A helical minibinder on a DUF2487 domain-containing protein

The starting design is an 83-residue helical minibinder that lays its first two helices against a DUF2487 domain-containing protein from Bacillales. Structures and binding effects alike are computed here; nothing has been measured in a laboratory.

Target sequence: MYWNSKDINVFLEQKEFVDTAVIPLLLIDGQASQLKQNASSAEFLMSLTAFIENQFKGRVVLMPPISYTKRSNRQQLGNEWTETLNEAGFKHLFFVSCDMTWGNEVSELNVIYTPSIPLEHMDQKLRQSVLEDQLRQIIPVFANRWE

Starting design: SAEVIIRRLFRIARRLLRADKKALEAFKETMLDVIAEIGSRFGKEAAAEELRRALRDPEAYGLDPEDVESVREIYRRAERLLQ

The two are predicted to dock like this:
Amino acid sequence: MYWNSKDINVFLEQKEFVDTAVIPLLLIDGQASQLKQNASSAEFLMSLTAFIENQFKGRVVLMPPISYTKRSNRQQLGNEWTETLNEAGFKHLFFVSCDMTWGNEVSELNVIYTPSIPLEHMDQKLRQSVLEDQLRQIIPVFANRWE
Amino acid sequence: SAEVIIRRLFRIARRLLRADKKALEAFKETMLDVIAEIGSRFGKEAAAEELRRALRDPEAYGLDPEDVESVREIYRRAERLLQ
Repeated sequence: MYWNSKDINVFLEQKEFVDTAVIPLLLIDGQASQLKQNASSAEFLMSLTAFIENQFKGRVVLMPPISYTKRSNRQQLGNEWTETLNEAGFKHLFFVSCDMTWGNEVSELNVIYTPSIPLEHMDQKLRQSVLEDQLRQIIPVFANRWE
Repeated sequence: SAEVIIRRLFRIARRLLRADKKALEAFKETMLDVIAEIGSRFGKEAAAEELRRALRDPEAYGLDPEDVESVREIYRRAERLLQ
């Protein structure tokens, strides 16, 4: 389910079962040489997290992406969103990002790292196949953290 | 860890090599960016050693010997980057 007006009533009525948030983390680097890569990474991450939501439909809410910059304080962002989403009643928070820096600066957030894959250069069959393969690598991470 | 990330990069590259060489060429730039970041975070020599290990034992990194030749360009570019 998604964070929107359609799904919010189902979430509020079923918080016992819908206990997990999936949070995409999107770095925007404003350097001209990085803009294409930023856009490609955003498309990949949103596509992957949509596959995660569909795999675990009925338990997870896919949050709107959190965008930040190289100037942002990742520790502060992680603390703020953890606190807010715990207050909303989520028991499990899965942050997902193409940004490797989270693992080194905010290791306690346990951000799920994924390298970006350039979906814009692929046909739909290959996109689907690549996303399914990445999803298969992520499923055990979710299962282990839910225990 | 540097090894886990590098293994994942080569696994993706192997799949793209067999499916779509245009997508592989685009992914090569991502590979170089990630390898440079690994060098910055874990040390350039550590990153270079993982790359050399991949060429010495491609099976340990999920590559057939045939696949290693196809991605050797990336290895050479990455190794120079880590000088």

Helix 1 of the binder runs along a strip of the target that starts at Met100 and Tyr113, crosses the loop from Thr114 to Pro118, and reaches the helix holding Leu126, Ser129, Gln134 and Gln137. Binder residues Ile5, Leu9, Ile12 and Leu16 supply nonpolar contacts there, while Arg8 hydrogen-bonds to the target's Thr114, Gln134 and the backbone of Tyr113. Helix 2 lies alongside: its Ala26 and Phe27 pack against the target's Pro118, and its Glu37 and Ile38 against Met100.

The first mutant carries three mutations: Arg11 to Leu in helix 1, and Ala26 to Asp and Ile38 to Phe in helix 2. It is inferior by the score, and the starting design remains the running best. Ala26 packs on the target's Pro118 and His121; Asp26 keeps Pro118 and gains a hydrogen bond to His121, but comes close to the target's Glu120. Leu11 loses Arg11's contact with Gln137, while Phe38 still packs on Met100. Repulsion between Asp26 and Glu120 may contribute, though the three mutations cannot be separated.

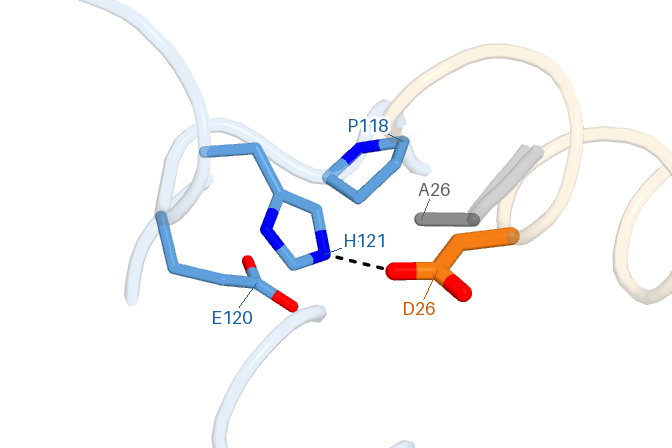
Ala26 to Asp beside the target's Pro118, Glu120 and His121, with the old side chain gray, the new one orange and the target's residues blue. Each close-up shows one of several predicted models, with close polar atoms joined by dashes; only those that persist from model to model count as bonds in the text.

The next mutant has a single mutation, Thr30 to Tyr, in the middle of helix 2. It is predicted to bind more tightly and becomes the running best. Thr30 only grazes the target's Gln37 and Ser116. Tyr30 packs on both and on Pro115, and hydrogen-bonds to Tyr113 and the backbone of Cys98. The likely reason is that a large side chain with a polar group fills space that Thr30 leaves mostly unused.

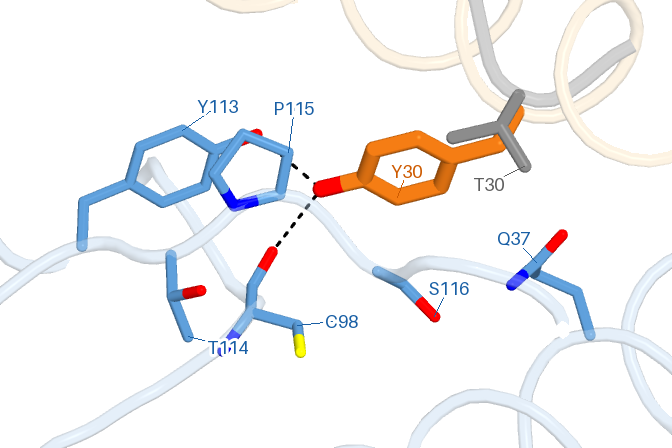
Thr30 to Tyr, with the target's Gln37, Cys98, Tyr113, Thr114, Pro115 and Ser116.

Four mutations come together in the following mutant: Asp20 to Asn in the loop between the helices, and Phe27 to Tyr, Tyr30 to Ile and Asp33 to Glu in helix 2. The predicted effect is negative, so the mutations are dropped. Asn20 gains a hydrogen bond to the backbone of the target's His121, and Tyr27 keeps Phe27's packing on Ile117 and Pro118 but not on Ser116. Ile30 still packs on Gln37 and Ser116, yet both hydrogen bonds of Tyr30 are gone, as a nonpolar side chain would imply. Glu33, like Asp33, stays at the margin near Gln34 and Gln37. That loss at position 30 may matter, but the other mutations could share the blame.

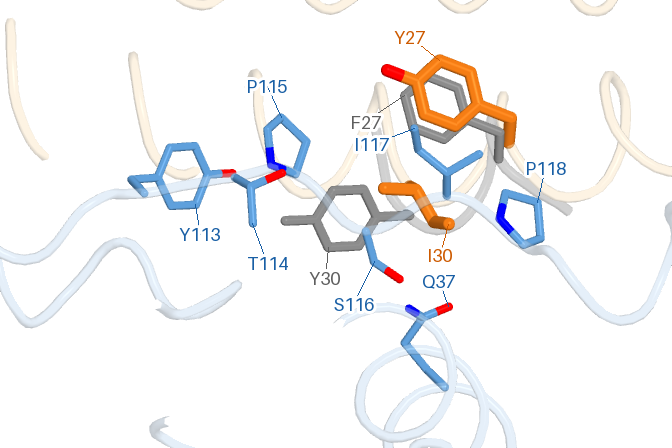
Tyr30 to Ile and Phe27 to Tyr, near the target's Gln37, Tyr113, Thr114, Pro115, Ser116, Ile117 and Pro118.

Position 30 is then tested alone, with Tyr30 to Asn. By the score this mutant is level with the running best, which stays in place. Asn30 gives up the packing on the target's Gln37, Pro115 and Ser116 and the bonds to Tyr113 and Cys98, and makes one hydrogen bond to the backbone of Ser116. Elsewhere, Arg8 regains Thr114 while Phe27 loses Ser116. A small polar side chain thus seems able to stand in for the larger aromatic one, perhaps because it still forms a hydrogen bond.

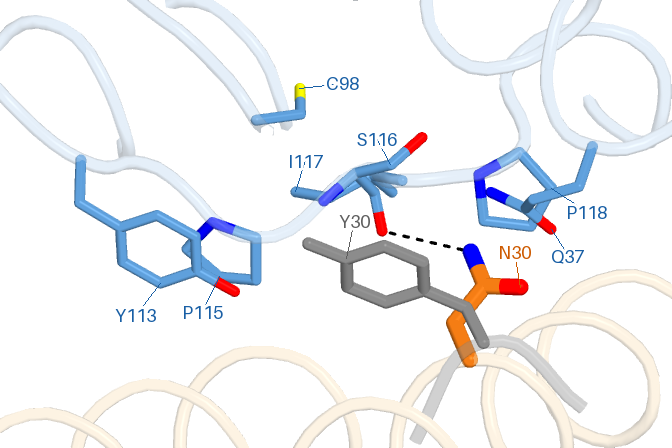
Tyr30 to Asn, with the target's Gln37, Cys98, Tyr113, Pro115, Ser116, Ile117 and Pro118.

Another single mutation, Ala26 to Gly, trims helix 2 where it passes the target's Pro118. The mutant is expected to bind about as well as the running best, and is not carried forward. Ala26 packs on Pro118, whereas Gly26 hardly meets it. In exchange, Leu16 gains packing on Ile117, and Phe27 on Pro115. These small gains may offset the lost methyl group.

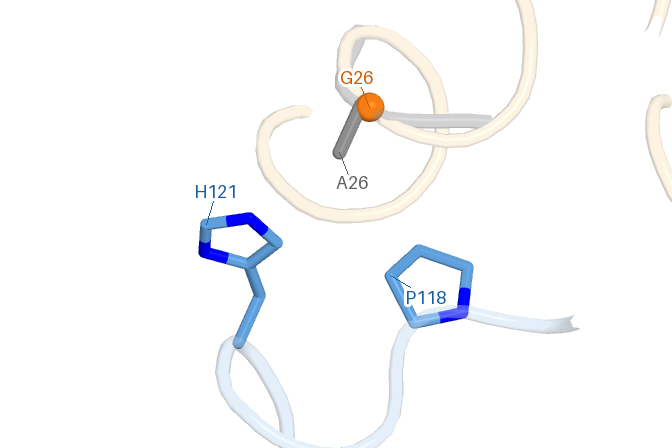
Ala26 to Gly, beside the target's Pro118 and His121.

The next mutant combines Arg15 to Lys in helix 1 with Glu37 to Gln and Arg41 to Tyr in helix 2. It is superior by the score and replaces the running best. Lys15 keeps Arg15's hydrogen bond to the target's Ser129 and salt bridge with Asp133, and adds packing on Val130. Gln37 packs on Met100 as Glu37 did, now without a charge. Tyr41 touches Met100 as well as Asn104. Broader nonpolar contact is a plausible reason, but no one mutation can be credited.

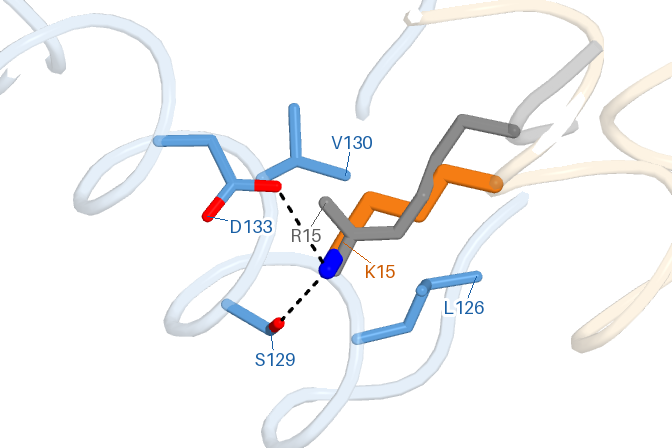
Arg15 to Lys, facing the target's Leu126, Ser129, Val130 and Asp133.

Two mutations follow: Ile12 to Arg in helix 1 and Tyr41 to Phe in helix 2. This mutant is expected to be a much weaker binder, and the running best stands. Ile12 packs on the target's Ile117 and Gln134, and Tyr41 on Met100 and Asn104. With the mutations in place, the model no longer settles on a trustworthy placement, so the new contacts cannot be read. Putting a charge where Ile12 meets Ile117 is the likelier cause, since Phe41 remains aromatic, but the pair is not separated.

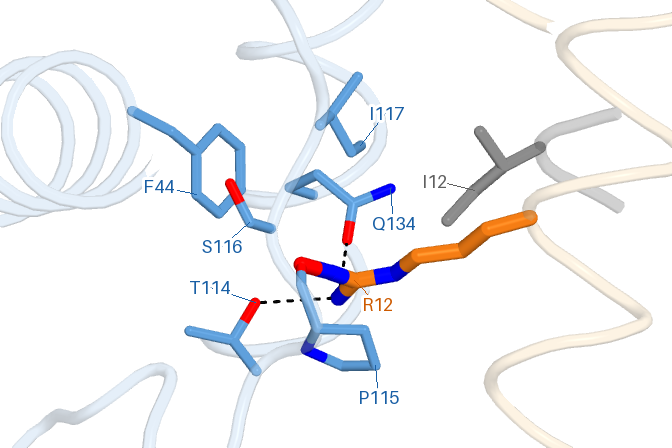
Ile12 to Arg, near the target's Phe44, Thr114, Pro115, Ser116, Ile117 and Gln134.

The following mutant changes Asp20 to Ser in the loop and Lys22 to Glu at the start of helix 2. The predicted effect is positive, and both mutations are kept. Ser20, like Asp20, lies only at the fringe of the target's His121 and Leu126. Lys22 has no steady contact in the running best, while Glu22 packs on His121 and hydrogen-bonds to it. That new polar contact probably helps, though Ser20 may also play a part.

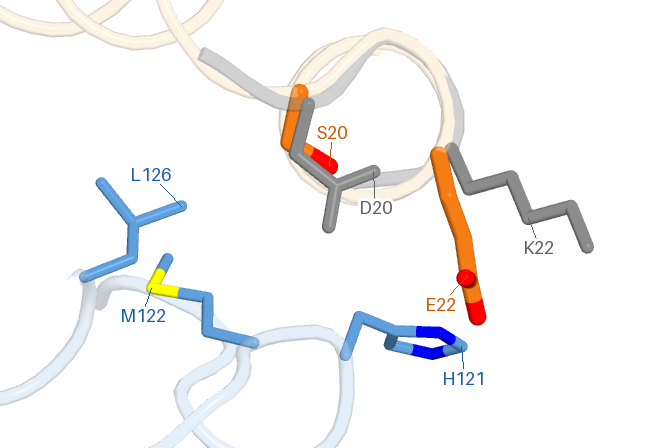
Asp20 to Ser and Lys22 to Glu, around the target's His121, Met122 and Leu126.

Four mutations are made next: Arg11 to Glu in helix 1, and Glu22 to Ile, Ala26 to Gln and Phe27 to Glu in helix 2. The mutant is far inferior by the score and is set aside. Glu11 keeps a hydrogen bond to the target's Gln137, but Ile22 loses His121. Gln26 holds His121 and gives up Pro118. Glu27 loses Ile117 and comes near Glu120, although it hydrogen-bonds to His121. The whole binder shifts, and Leu9 no longer packs on Pro115. Replacing nonpolar Phe27 with a charge close to Glu120 probably hurts, but the contributions are entangled.

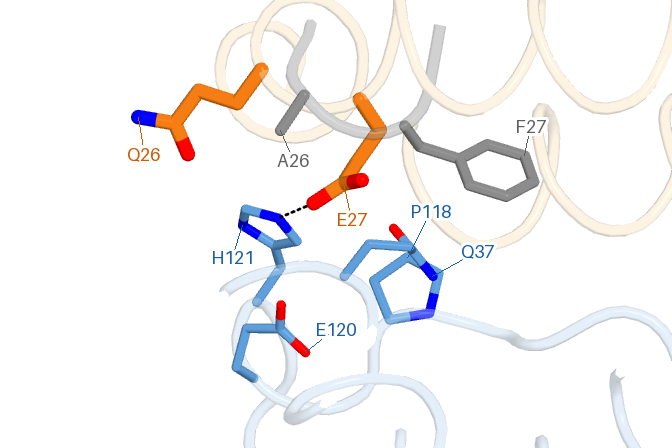
Phe27 to Glu and Ala26 to Gln, with the target's Gln37, Pro118, Glu120 and His121, the old binder being laid onto the new pose.

The next four mutations all lie in helix 2: Leu24 to Phe, Val34 to Thr, Ile38 to Met and Tyr41 to Arg. This mutant is predicted to bind more tightly and becomes the running best. Residue 24 has no steady contact before or after, and Thr34 only brushes the target's Met100, Tyr113 and Pro115. Met38 packs on Met100 as Ile38 did. Arg41 trades Tyr41's contacts with Thr101 for packing on Gly103, keeping Met100 and Asn104, while the unchanged Gln37 gains a hydrogen bond to the backbone of Met100. The contacts do not single out a cause.

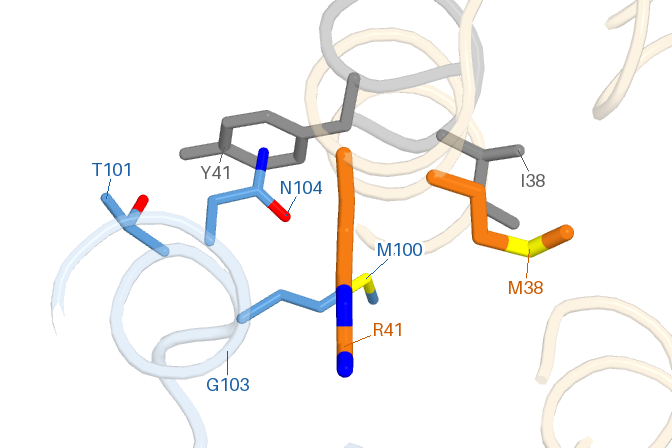
Tyr41 to Arg and Ile38 to Met, against the target's Met100, Thr101, Gly103 and Asn104.

Helix 2 then receives Glu22 to Gln and Gln37 to Trp. The mutant is expected to bind far more weakly, so the running best is unchanged. Gln22 retains Glu22's hydrogen bond to the target's His121. Trp37 retains the bond to the backbone of Met100 and adds packing on Asn104. Yet Ile5 loses Met100 and Tyr113, and Leu16 loses Met122. The bulk of Trp37 may disturb its surroundings, although Gln22 changes at the same time.

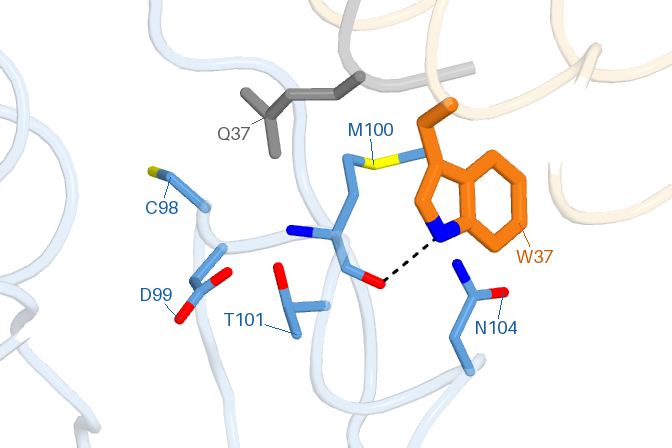
Gln37 to Trp, near the target's Cys98, Asp99, Met100, Thr101 and Asn104.

A lone mutation, Ser20 to His, comes next in the loop. It is expected to hurt, and Ser20 stays. His20 packs on the target's Leu126, which Ser20 only skims, but Glu22 loses its hydrogen bond to His121. The larger side chain may gain one contact at the expense of a better one.

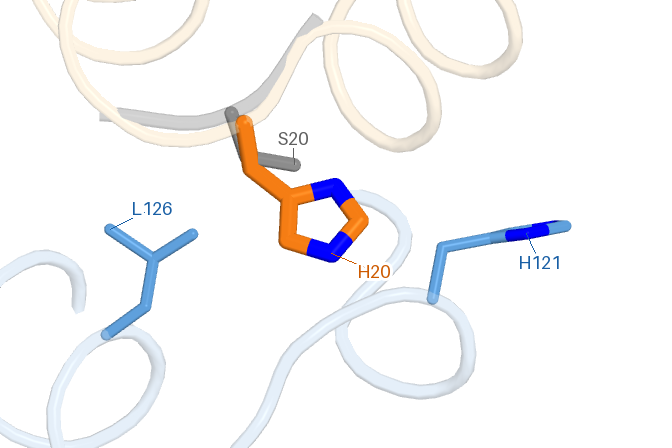
Ser20 to His, close to the target's His121 and Leu126.

Three separate regions change in the next mutant: Ile5 to Val in helix 1, Tyr30 to Ser in helix 2 and Tyr75 to Ala in helix 4. It is superior by the score and becomes the running best. Val5 keeps Ile5's packing on the target's Met100 and Tyr113, and residue 75 has no steady contact either way. Tyr30 packs on Gln37, Ser40, Ser116 and Pro118 and hydrogen-bonds to Ser40; Ser30 has just a hydrogen bond to the backbone of Ser116. Gln37 also gains a bond to the backbone of Cys98, and Arg41 one to Asn104. These added polar contacts may help, but the mutations are not isolated.

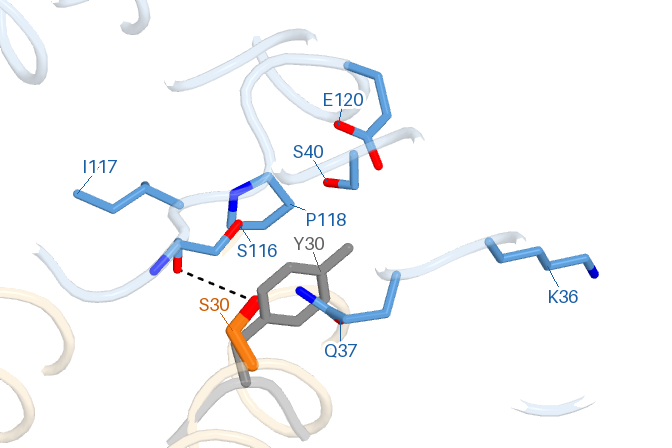
Tyr30 to Ser, with the target's Lys36, Gln37, Ser40, Ser116, Ile117, Pro118 and Glu120.

The following mutant has Arg8 to His in helix 1, with Ser30 to Met and Gln37 to Arg in helix 2. The predicted effect is negative, and the running best holds. Arg8 hydrogen-bonds to the target's Thr114, Gln134, Gln137 and the backbone of Tyr113; His8 keeps only the bond to Gln137 and packing on Pro115. Met30 packs on Ser116, Ile117 and Pro118 without Ser30's hydrogen bond. Arg37 still packs on Met100 but exchanges its backbone partners, Cys98 and Met100, for Gln34. The shared theme is lost polar contact, a probable but unproven reason.

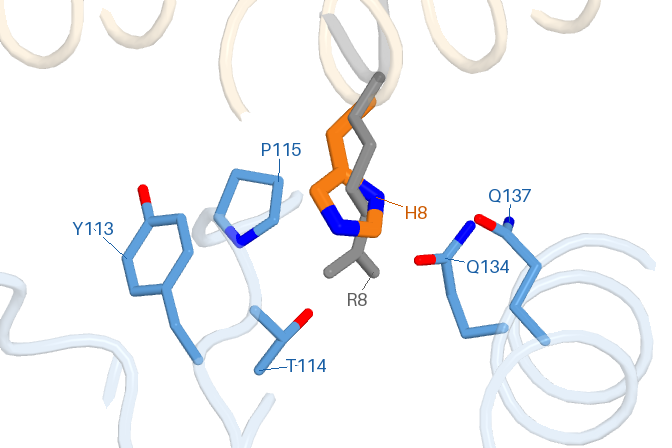
Arg8 to His, among the target's Tyr113, Thr114, Pro115, Gln134 and Gln137.

Arg8 to Ala and Ile12 to Phe in helix 1 are next combined with Gln37 to Trp in helix 2. This mutant is far inferior by the score and is not kept. Ala8 has no steady contact with the target. Phe12 gives up Pro115 but packs on Ile117, Val130, Asp133 and Gln134. Trp37 packs on Met100 and Tyr113 without Gln37's hydrogen bonds, and Met38 and Arg41 both lose Met100. Removing so many polar contacts at once is a likely cause, shared among the three mutations.

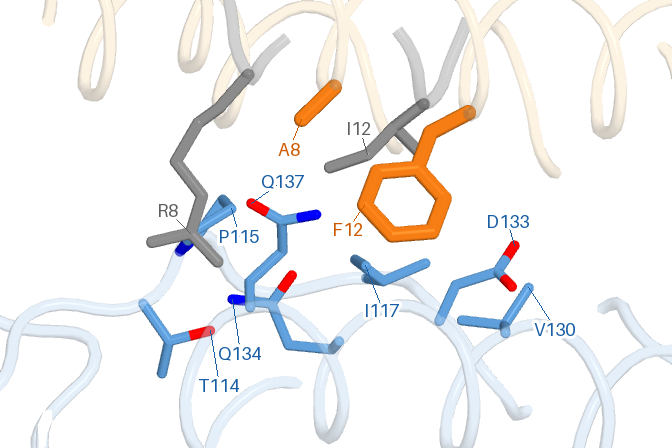
Ile12 to Phe and Arg8 to Ala, with the target's Thr114, Pro115, Ile117, Val130, Asp133, Gln134 and Gln137.

Helix 2 alone changes in the next mutant, through Phe27 to Leu, Asp33 to Arg and Arg41 to Asp. It is predicted to bind more weakly, and the running best remains. Leu27 packs on the target's Pro118 but not Ile117. Arg33 reaches Gln34, Gln37 and the backbone of Ser33. Asp41 moves to Thr101, losing Met100 and Gly103, and Gln37 swaps the backbones of Cys98 and Met100 for Asp99 and Thr101. Less nonpolar contact may outweigh the new polar ones, though no single mutation can be blamed.

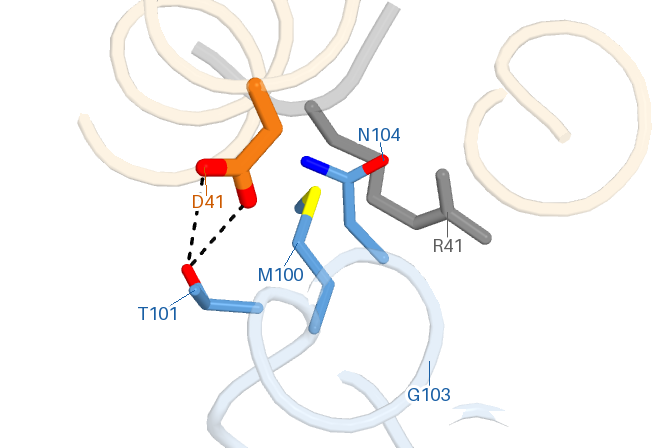
Arg41 to Asp, beside the target's Met100, Thr101, Gly103 and Asn104.

The last mutant joins Arg8 to Met in helix 1 with Glu22 to Arg and Thr34 to His in helix 2. By the score it matches the running best without displacing it. Met8 packs on the target's Tyr113 and Pro115 but has none of Arg8's hydrogen bonds, and Arg22 keeps only the packing on His121. His34 packs on Cys98, Tyr113 and Pro115, and hydrogen-bonds to Tyr113 and the backbone of Ser116. The gains at position 34 may balance the losses elsewhere.

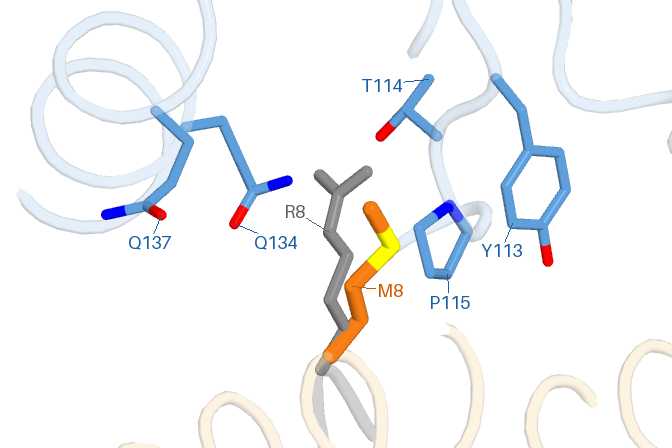
Arg8 to Met, with the target's Tyr113, Thr114, Pro115, Gln134 and Gln137.

The overall best is therefore the mutant that introduced Val5, Ser30 and Ala75 on top of the earlier accepted mutations. It is predicted to bind far more tightly than the starting design, and its modelled interface is confident.

Final design: SAEVVIRRLFRIARKLLRASKEAFEAFKESMLDTIAQMGSRFGKEAAAEELRRALRDPEAYGLDPEDVESVREIARRAERLLQ

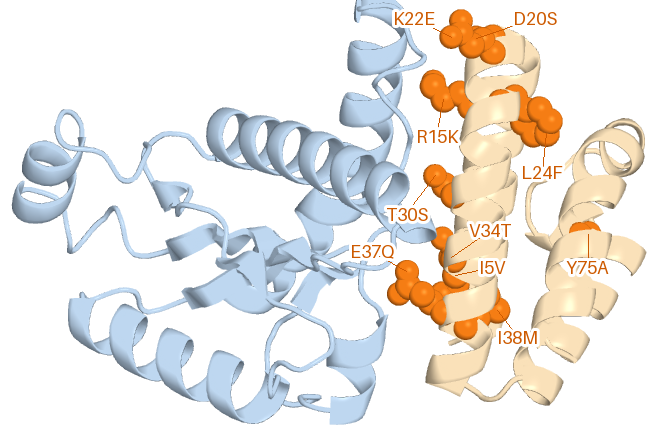
The whole final complex, with the target pale blue, the binder pale orange and the side chains that differ from the start shown as orange spheres.

The predictions favor a binder with a nonpolar seam and polar contacts around it. In helix 1, positions 5, 9, 12 and 16 face the target's Met100, Tyr113, Pro115, Ile117 and Met122 and suit nonpolar side chains; both Arg12 and Phe12 appear in far weaker mutants, so Ile12 looks best left alone. Lys15 fits the acidic Asp133. Arg8 makes many hydrogen bonds, but Met8 in a mutant that holds level shows that they may be replaceable.

In helix 2, position 26 favors a small side chain: Ala and Gly score alike, while Asp and Gln occur only in weaker combinations. Phe27 packs on Ile117 and Pro118, and every mutant that replaces it does worse, always alongside other mutations. Position 30 accepts Tyr, Asn or Ser, each with a hydrogen bond, whereas Ile and Met appear in losing company. Gln37 suits the exposed backbone near Met100; Trp and Arg there accompany weaker predictions. Met38 and Arg41 serve the edge by Met100 and Asn104. Glu22 is a good partner for His121, although Arg22 is tolerated in one combination, and Ser20 is preferred to His20 in a direct comparison.

What to avoid, on this evidence, is added negative charge near Glu120, charge within the nonpolar seam, and bulk at position 37. Most of these lessons come from mutations made together, so they are best treated as leads to test one at a time.